The target was an OmpA family protein from the bacterial family Comamonadaceae, and the sequence used may represent just one domain of it.

Target sequence: MNMQGRTQILGGWGRWCLAMALALLLGACQTPPPKGLTAQQQQALRAQGFEPAEQGWELQMSGKLLFEFDSYELGEIARTRVTELAHVLMKEGIDRLRVEGHTDDRGSDAYNLKLSERRAQAVAEVLVEAGMPRQNIEVRGLGRSMPVVSGGAAENRRVAIVVPLM

The starting binder, a 74-residue minibinder: MSEADYYAEQFFRQLLRQNKEILLYEDDYDYLFSRFLDFVEKQPGSDIDLDADHDALKRAFLDFAEIFRRRYLQ

A model of the two together, with the target as the first chain:
């Protein structure tokens, strides 16, 4: 009959169990931070329309909805949406982004690269105007190098905002 | 008629011979304009500079896109 556990006062074995429990609690507080985003950050990204992908979290924005023909100036609705996105990201402590411009897999390579880069820059400038540090935003004009669908589909003409994995 | 006008007319004539439906359904002019610029780049003996002549090419493209859309949709 083991009598050591009858009182709420801890004996020698109880001190070891308490010390192990405290060490587990201290160990949990000392675990390395996760390499990915917190659950709260992920929920905020999903609420903004981001989806997980190979390179991190991606938001795809249709070029036709953001820009007029042969233009890299954002319309007022698109400007407001990108500004609101920036505020949500900053509130959640998400401070690194990549902005990618994409085009179709057909047409002039020189034109497509130039347009996609300038459009990505325009989105990045709105993020900076909203308060994001410029040094934390990488801009890429990718032209037709990364189609999501072959054959000139409208889905390829887009700006992607990427929250990269750590 | 400018050189840009000539190429825009030829582009839309060729486009209609290949795919009449593209003028009915394609309203994303970035795509069509990029294809027009590719067409111009491939013309033998062209003196056109896509950067320096951009505004002239855009105007000609828009003018002939409207002309051919009206003709085709009627």
């Amino acid at each position: 009959m083991n009598m050591q556990g009858r009182t709420q006062i801890l004996g020698g074995w109880g001190r070891w169990c308490l010390a192990m429990a405290l060490a587990l609690l201290l160990g949990a507080c000392q675990t390395p931070p996760p390499k990915g985003l917190t659950a709260q950050q992920q929920q905020a990204l999903r609420a903004q329309g981001f989806e997980p992908a190979e390179q991190g979290w991606e938001l795809q924005m249709s070029g036709k909805l953001l820009f007029e023909f042969d233009s890299y100036e954002l319309g007022e609705i698109a400007r407001t949406r990108v500004t609101e996105l920036a505020h949500v990201l900053m509130k959640e402590g998400i401070d690194r982004l990549r902005v990618e411009g994409h085009t179709d897999d057909r047409g002039s390579d020189a034109y497509n690269l130039k347009l996609s880069e300038r459009r990505a820059q325009a989105v990045a400038e709105v993020l900076v105007e909203a308060g994001m540090p410029r040094q934390n935003i990488e801009v890429r004009g990718l032209g037709r190098s990364m189609p999501v669908v072959s054959g000139g589909a409208a889905e390829n003409r887009r700006v992607a905002i990427v929250v990269p994995l750590m | 008629m400018s050189e840009a006008d000539y190429y825009a007319e030829q582009f839309f004539r060729q486009l209609l011979r290949q795919n009449k439906e593209i003028l009915l359904y394609e309203d994303d002019y970035d795509y069509l304009f990029s294809r027009f610029l590719d067409f111009v780049e491939k013309q033998p003996g062209s003196d056109i500079d896509l950067d320096a002549d951009h505004d002239a090419l855009k105007r000609a493209f828009l003018d002939f896109a409207e002309i051919f859309r009206r003709r085709y949709l009627q």

The site on the target included a loop carrying Phe69 and Asp70, a second loop running from Asp104 to Ser108, and the helix beyond it, with Tyr111, Asn112, Lys114, Leu115 and Arg119. Arg157 lay in another loop. The binder faced this surface mainly with its third and fourth helices.

Binding was never measured, and all structures and effects described here came from computational prediction. At each step a script changed the baseline, meaning the best design so far, and the variant was compared with it.

The first step put arginine in place of the binder's Leu37, on the third helix, and this was expected to hurt. Leucine had rested against the target's Tyr111, whereas the variant could not be placed reliably on the target. A long, charged side chain was probably a poor substitute for a compact hydrocarbon beside that ring.

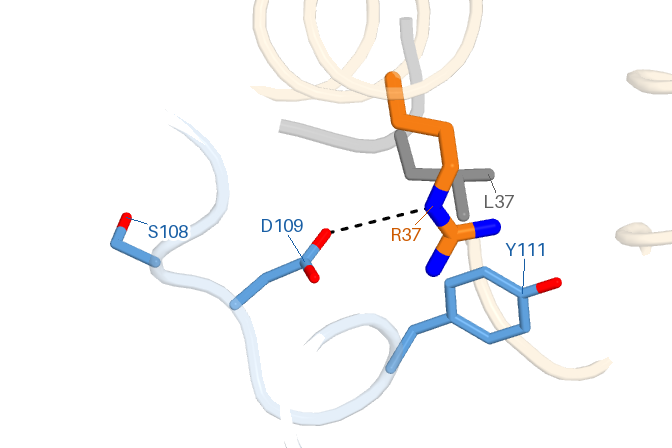
Arginine in place of Leu37 near target Ser108, Asp109 and Tyr111, with the old side chain gray, the new one orange and target residues blue. Only one of the repeated predictions is pictured each time, with dashes for its possible hydrogen bonds; the text counts only contacts that most of the models share.

With tryptophan in place of Asp30, also on the third helix, the design was expected to be a weaker binder. The aspartate had touched the target's Phe69, hydrogen-bonded to the backbone of Asp70 and formed a salt bridge with Arg119. No dependable arrangement emerged for the variant, plausibly because a bulky, uncharged ring could not stand in for the carboxylate.

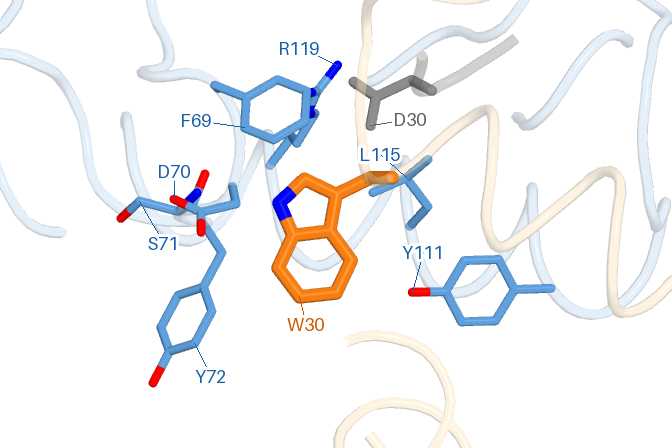
Tryptophan in place of Asp30, with target Phe69, Asp70, Tyr111 and Arg119.

Next came glutamine in place of the neighboring Tyr31, a change expected to help. Tyrosine had leaned on the target's Asp104 and Arg157. Glutamine stayed against Asp104 and made hydrogen bonds to it and to the backbone of Gly152, suggesting that a flexible amide suited this polar patch better than a ring. This variant became the baseline.

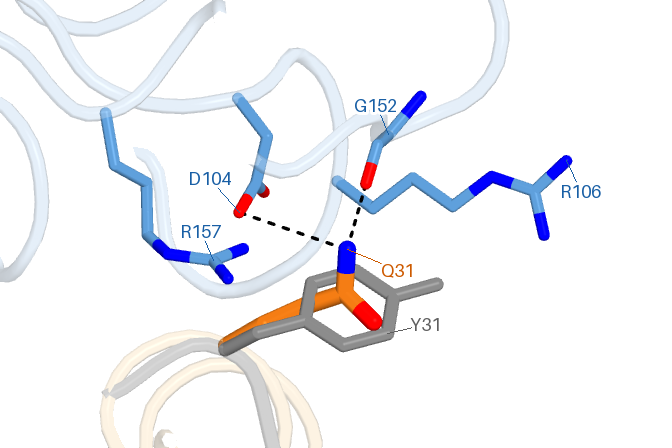
Glutamine in place of Tyr31, with target Asp104, Arg106, Gly152 and Arg157.

The fourth step combined alanine in place of Arg35, isoleucine in place of Leu50, and arginine in place of both His54 and Lys58. The result was expected to be a much weaker binder. Arg35 had sat near the like-charged target Arg106, and Leu50, in a loop, had only grazed Ser108. From the fourth helix, His54 had hydrogen-bonded to Asp70 and touched Tyr111, while Lys58 had lain against Phe69 and paired with Asp70. The variant's position was uncertain. Crowding around Asp70 was one possible cause, but no change could be singled out.

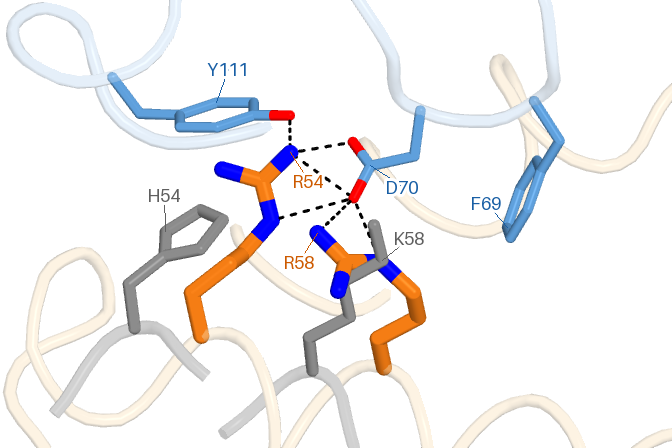
Arginine in place of His54 and of Lys58, with target Phe69, Asp70 and Tyr111.

Alanine in place of Ser34, in the third helix, was expected to hurt badly. It kept serine's contact with the target's Tyr111 and the backbone-to-backbone hydrogen bond with Ser108. It lost the further bonding to the Ser108 backbone and to Asn112. Since the two side chains differ only by a hydroxyl, that group appeared to be an important anchor.

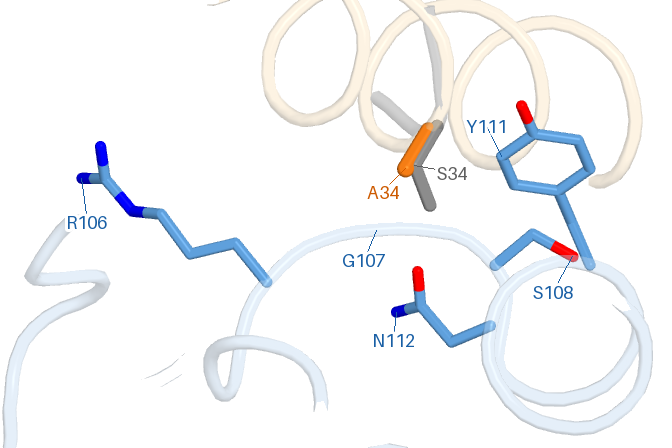
Alanine in place of Ser34, with target Ser108, Tyr111 and Asn112.

A turn further along, phenylalanine in place of Asp38 was expected to give a far weaker binder. Aspartate had fitted against the target's Gly107 and Ser108, and the variant had no trustworthy placement. The helix may have run too close to this loop to admit a large ring.

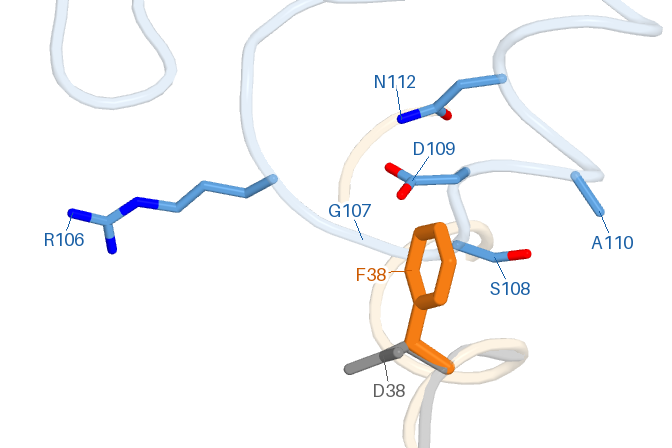
Phenylalanine in place of Asp38, overlaid on the earlier design's pose, with target Gly107, Ser108 and Asp109.

The seventh step tried threonine in place of Ser34, which was expected to hurt greatly. Threonine retains a hydroxyl, yet the model could not seat this variant with any certainty. Its extra methyl group may have been too much for the space among the target's Ser108, Tyr111 and Asn112. Together with the alanine result, this suggested a need for both a hydroxyl and a small size.

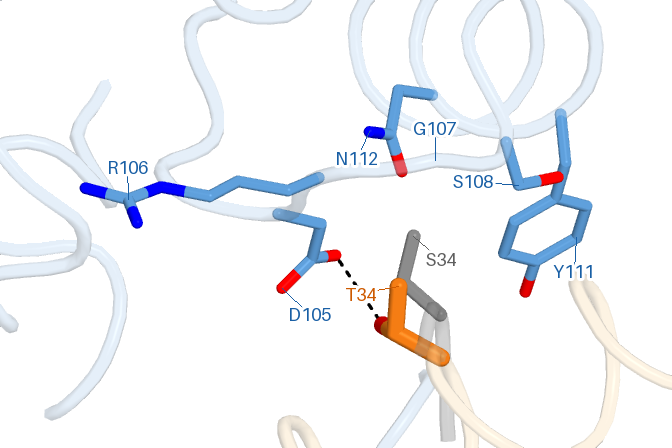
Threonine in place of Ser34, with target Gly107, Ser108, Tyr111 and Asn112.

Histidine in place of Asp28, glutamate in place of Phe33, alanine in place of Asp51 and methionine in place of Leu62 were together expected to make a much weaker binder. The binder's two loop aspartates had formed salt bridges with the target's Arg157 and Lys114, respectively. Phe33 had nestled against Phe69, Asp70 and Tyr111, and Leu62 against Phe69. The variant lacked a reliable position. Removing those charges and bringing an acid near Asp70 could each have contributed.

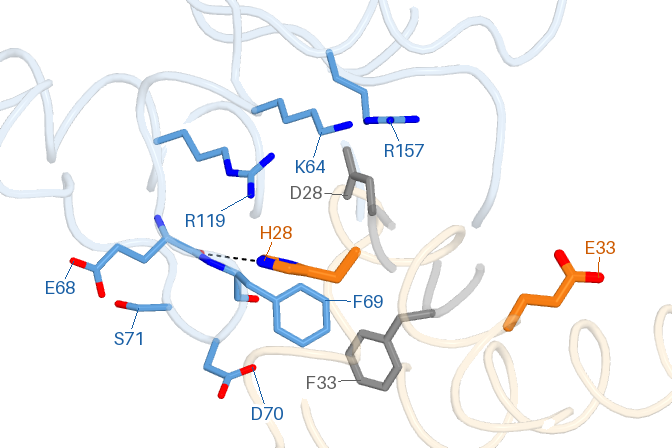
Histidine in place of Asp28 and glutamate in place of Phe33, with target Phe69, Asp70 and Arg157.

Histidine in place of Arg35, on the third helix, was expected to hurt. Arginine had held a positive charge near the target's Arg106, whereas the largely neutral histidine simply rested against that residue. Easing the repulsion might have seemed useful, so the contacts did not explain this result.

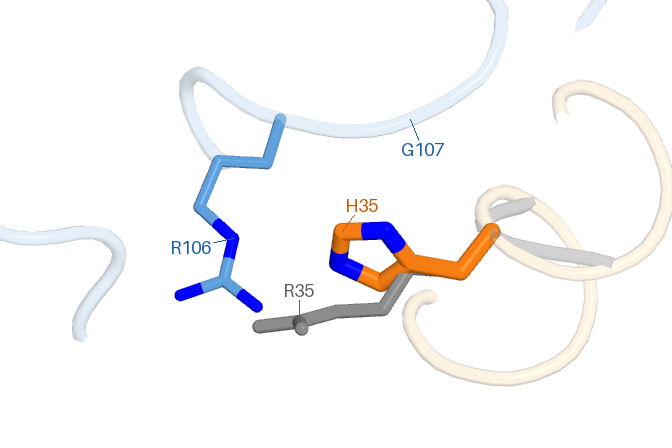
Histidine in place of Arg35, with target Arg106 and Gly107.

The tenth step put glutamate in place of both Asp27 and Asp30, tryptophan in place of Phe33 and tyrosine in place of Phe61, and was expected to hurt severely. The aspartates had paired with the target's Lys64 and Arg119, respectively, and both phenylalanines had touched Phe69. No convincing complex was predicted. Each change kept the general chemistry while adding size, which hinted at a tight fit without showing where.

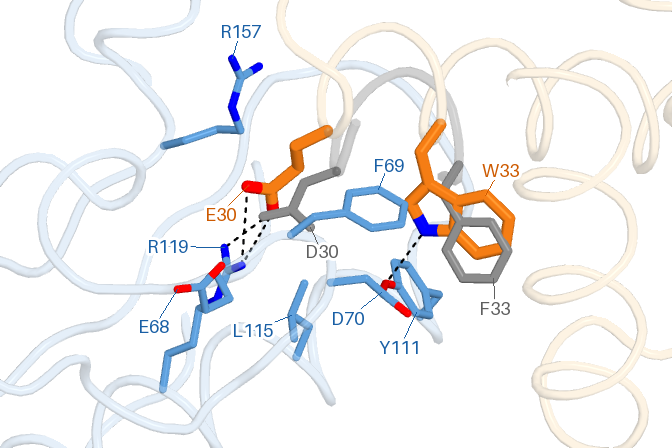
Glutamate in place of Asp30 and tryptophan in place of Phe33, with target Phe69, Asp70, Tyr111 and Arg119.

A design with glutamate in place of both Ile22 and Arg35, leucine in place of Tyr29 and arginine in place of Asp63 was expected to be a stronger binder. Positions 22 and 63 had no lasting contact with the target before or after, and Leu29 took over tyrosine's contact with Phe69. Glu35 turned the like-charge encounter with Arg106 into a salt bridge, and the binder's Gln31 also came to touch Arg106. The new charge pair was an appealing explanation, though this step did not isolate it. All four changes were carried into the baseline.

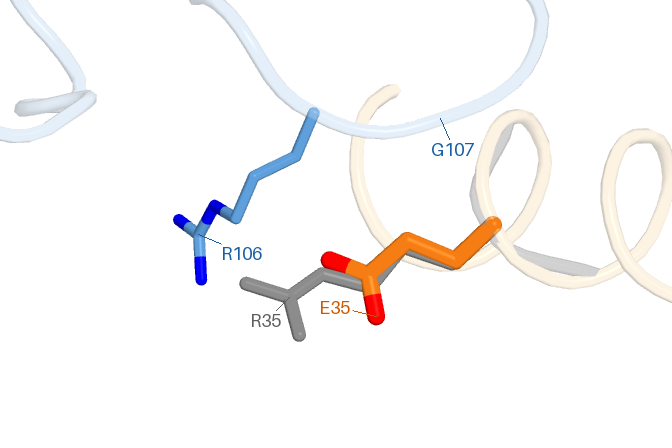
Glutamate in place of Arg35, with target Arg106 and Gly107.

The twelfth step brought tryptophan in place of Asp30, tyrosine in place of Leu50, alanine in place of Lys58 and methionine in place of Leu62. A far weaker binder was expected. The set removed the charged partners of the target's Arg119 and Asp70, and altered residues touching Phe69 and, faintly, Ser108. The model left the variant's placement in doubt. Trp30 had already been unfavorable alone, so the other changes could not be judged.

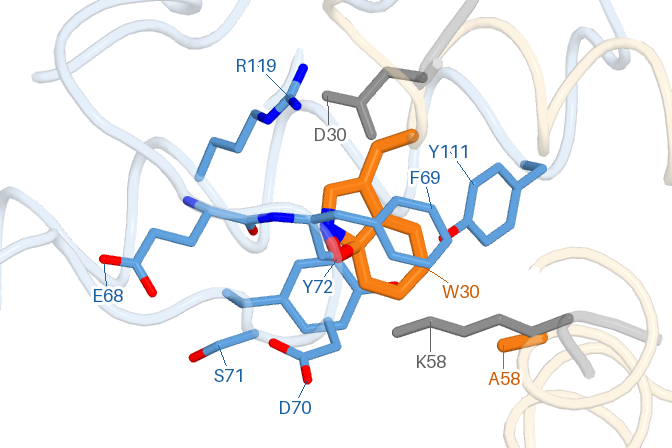
Tryptophan in place of Asp30 and alanine in place of Lys58, with target Phe69, Asp70 and Arg119.

Methionine in place of Ala65, on the fourth helix, was expected to help. Neither residue made persistent contact with the target, so the interface offered no direct explanation, although an effect on the binder's own packing was conceivable. Met65 joined the baseline.

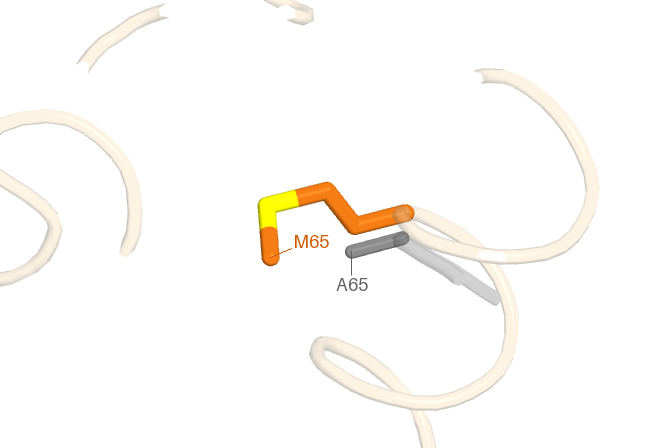
Methionine in place of Ala65, with no target residue close enough to draw.

Glutamine in place of Glu9 was expected to make little difference. This first-helix position did not engage the target with either side chain, and its charge seemed dispensable. The baseline kept glutamate.

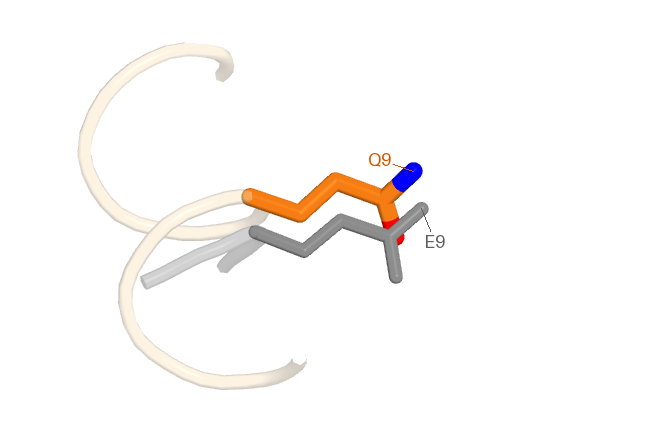
Glutamine in place of Glu9, with no target residue near enough to show.

With arginine in place of Tyr25, on the second helix, the design was expected to bind about as well as the baseline. Neither the ring nor the charged side chain held any steady contact with the target, which probably explained the tolerance. Tyrosine stayed.

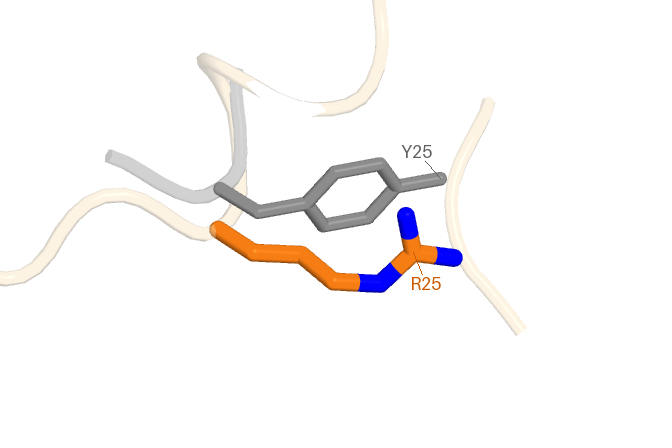
Arginine in place of Tyr25, with no target residue within drawing range.

The sixteenth step placed leucine in place of Gln31, phenylalanine in place of both Leu50 and Leu62, and glutamate in place of Asp51, a combination expected to hurt considerably. Gln31 by then lay against the target's Arg157, while leucine touched Arg106 instead. Phe50 lost the faint contact with Ser108, Glu51 kept the salt bridge to Lys114 and also lay against it, and Phe62 still met Phe69. Elsewhere, the binder's Asp28 now sat near the like-charged target Asp104. That repulsion and the loss of the amide at position 31 were possible causes, neither tested alone.

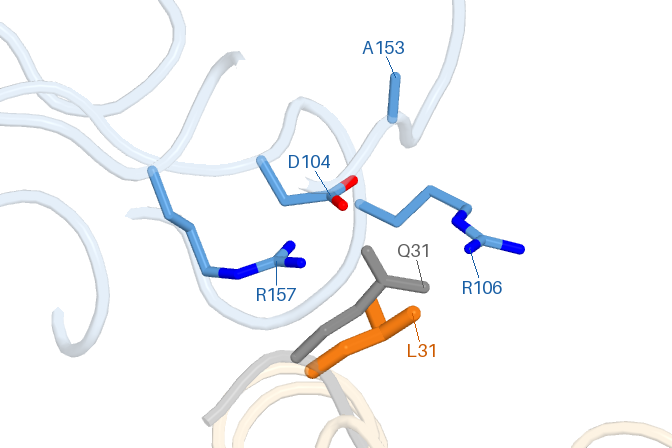
Leucine in place of Gln31, with target Asp104, Arg106 and Arg157.

Glutamate in place of Asp30, aspartate in place of Gln31, arginine in place of Lys58 and tyrosine in place of Met65 were expected to yield a much weaker binder. In the baseline, Asp30 touched the target's Leu115 and Arg157 as well as its earlier partners, Gln31 touched Arg157, and Lys58 paired with Asp70. Met65 had no regular partner on the target. The variant could not be positioned reliably. Glu30 and Arg58 had each appeared in an unfavorable set before, suggesting that charge alone was insufficient, though neither was isolated.

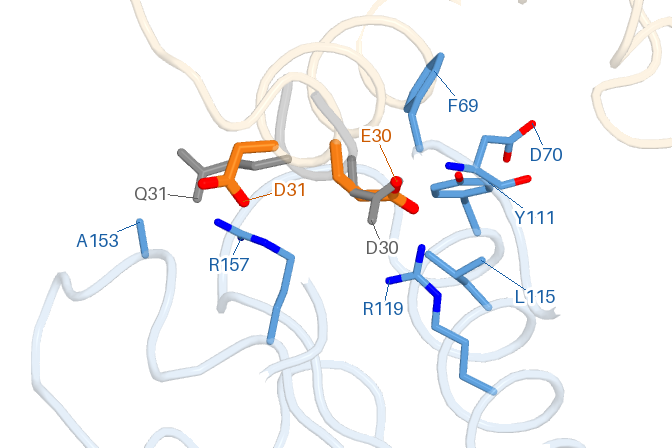
Glutamate in place of Asp30 and aspartate in place of Gln31, overlaid on the earlier design's pose, with target Phe69, Arg119 and Arg157.

Lysine in place of Glu35 was expected to hurt sharply. The salt bridge with the target's Arg106 gave way to neighboring positive charges, and the binder's Gln31 lost its contact with Arg157. This single change supported a preference for an acid at position 35. The earlier histidine result also fitted the idea that merely dropping the positive charge was not enough.

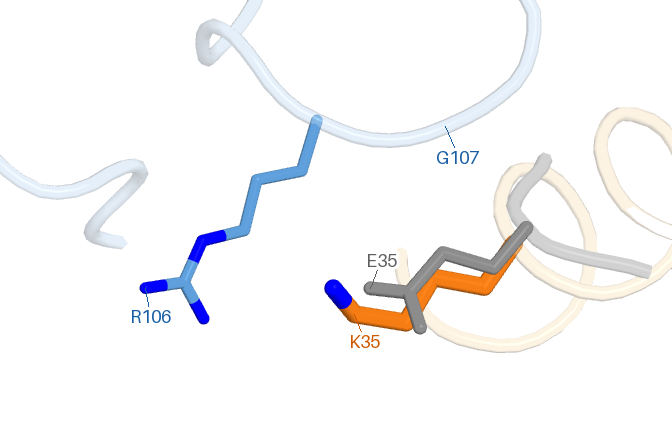
Lysine in place of Glu35, with target Arg106 and Gly107.

With asparagine in place of Asp28, isoleucine in place of Leu29, leucine in place of Glu35 and glutamate in place of Asp38, the design was expected to be a far weaker binder. These changes removed acids paired with the target's Arg157 and Arg106, reshaped a side chain touching Phe69, and lengthened one beside Gly107 and Ser108. No dependable complex was modelled, and the blame could not be divided among them.

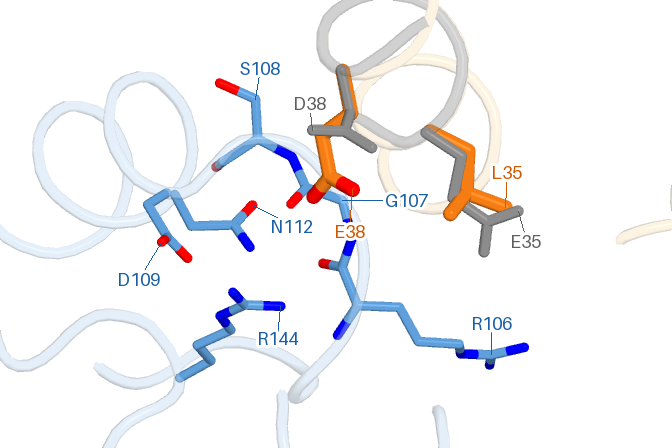
Glutamate in place of Asp38 and leucine in place of Glu35, overlaid on the earlier design's pose, with target Arg106, Gly107 and Ser108.

The best design overall was the baseline reached at the thirteenth step, carrying Glu22, Leu29, Gln31, Glu35, Arg63 and Met65. It was expected to be a much stronger binder than the starting design, and its interface was predicted with confidence.

Final sequence: MSEADYYAEQFFRQLLRQNKEELLYEDDLDQLFSEFLDFVEKQPGSDIDLDADHDALKRAFLRFMEIFRRRYLQ

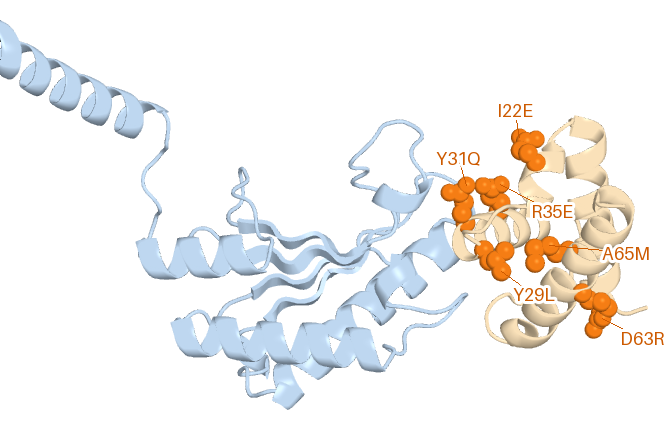
The whole final complex, with the target pale blue, the binder pale orange and side chains that differ from the start as orange spheres.

The predictions favored a binder whose third helix fitted closely against the target. Single changes supported serine at position 34, bonding to the target's Ser108 and Asn112, aspartate at 30 facing Arg119, leucine at 37 against Tyr111, and aspartate at 38 beside Gly107 and Ser108. They also favored glutamine over tyrosine at 31, and glutamate over lysine at 35, opposite Arg106.

Other features of the modelled interface were changed only in groups and were less certain. The binder's Leu29, Phe33, Phe61 and Leu62 gave the target's Phe69 a hydrophobic surround, His54 and Lys58 engaged Asp70, and Asp28 and Asp51 paired with Arg157 and Lys114. The binder's Glu41, hydrogen-bonded to Ser108, was never varied.

The predictions argued against large rings at positions 30 and 38, arginine at 37, histidine or a positive charge at 35, and even a missing hydroxyl or an added methyl at 34. What they favored was acids facing the target's basic residues, hydrophobic side chains against its aromatic rings, and small polar ones along the loop at Ser108.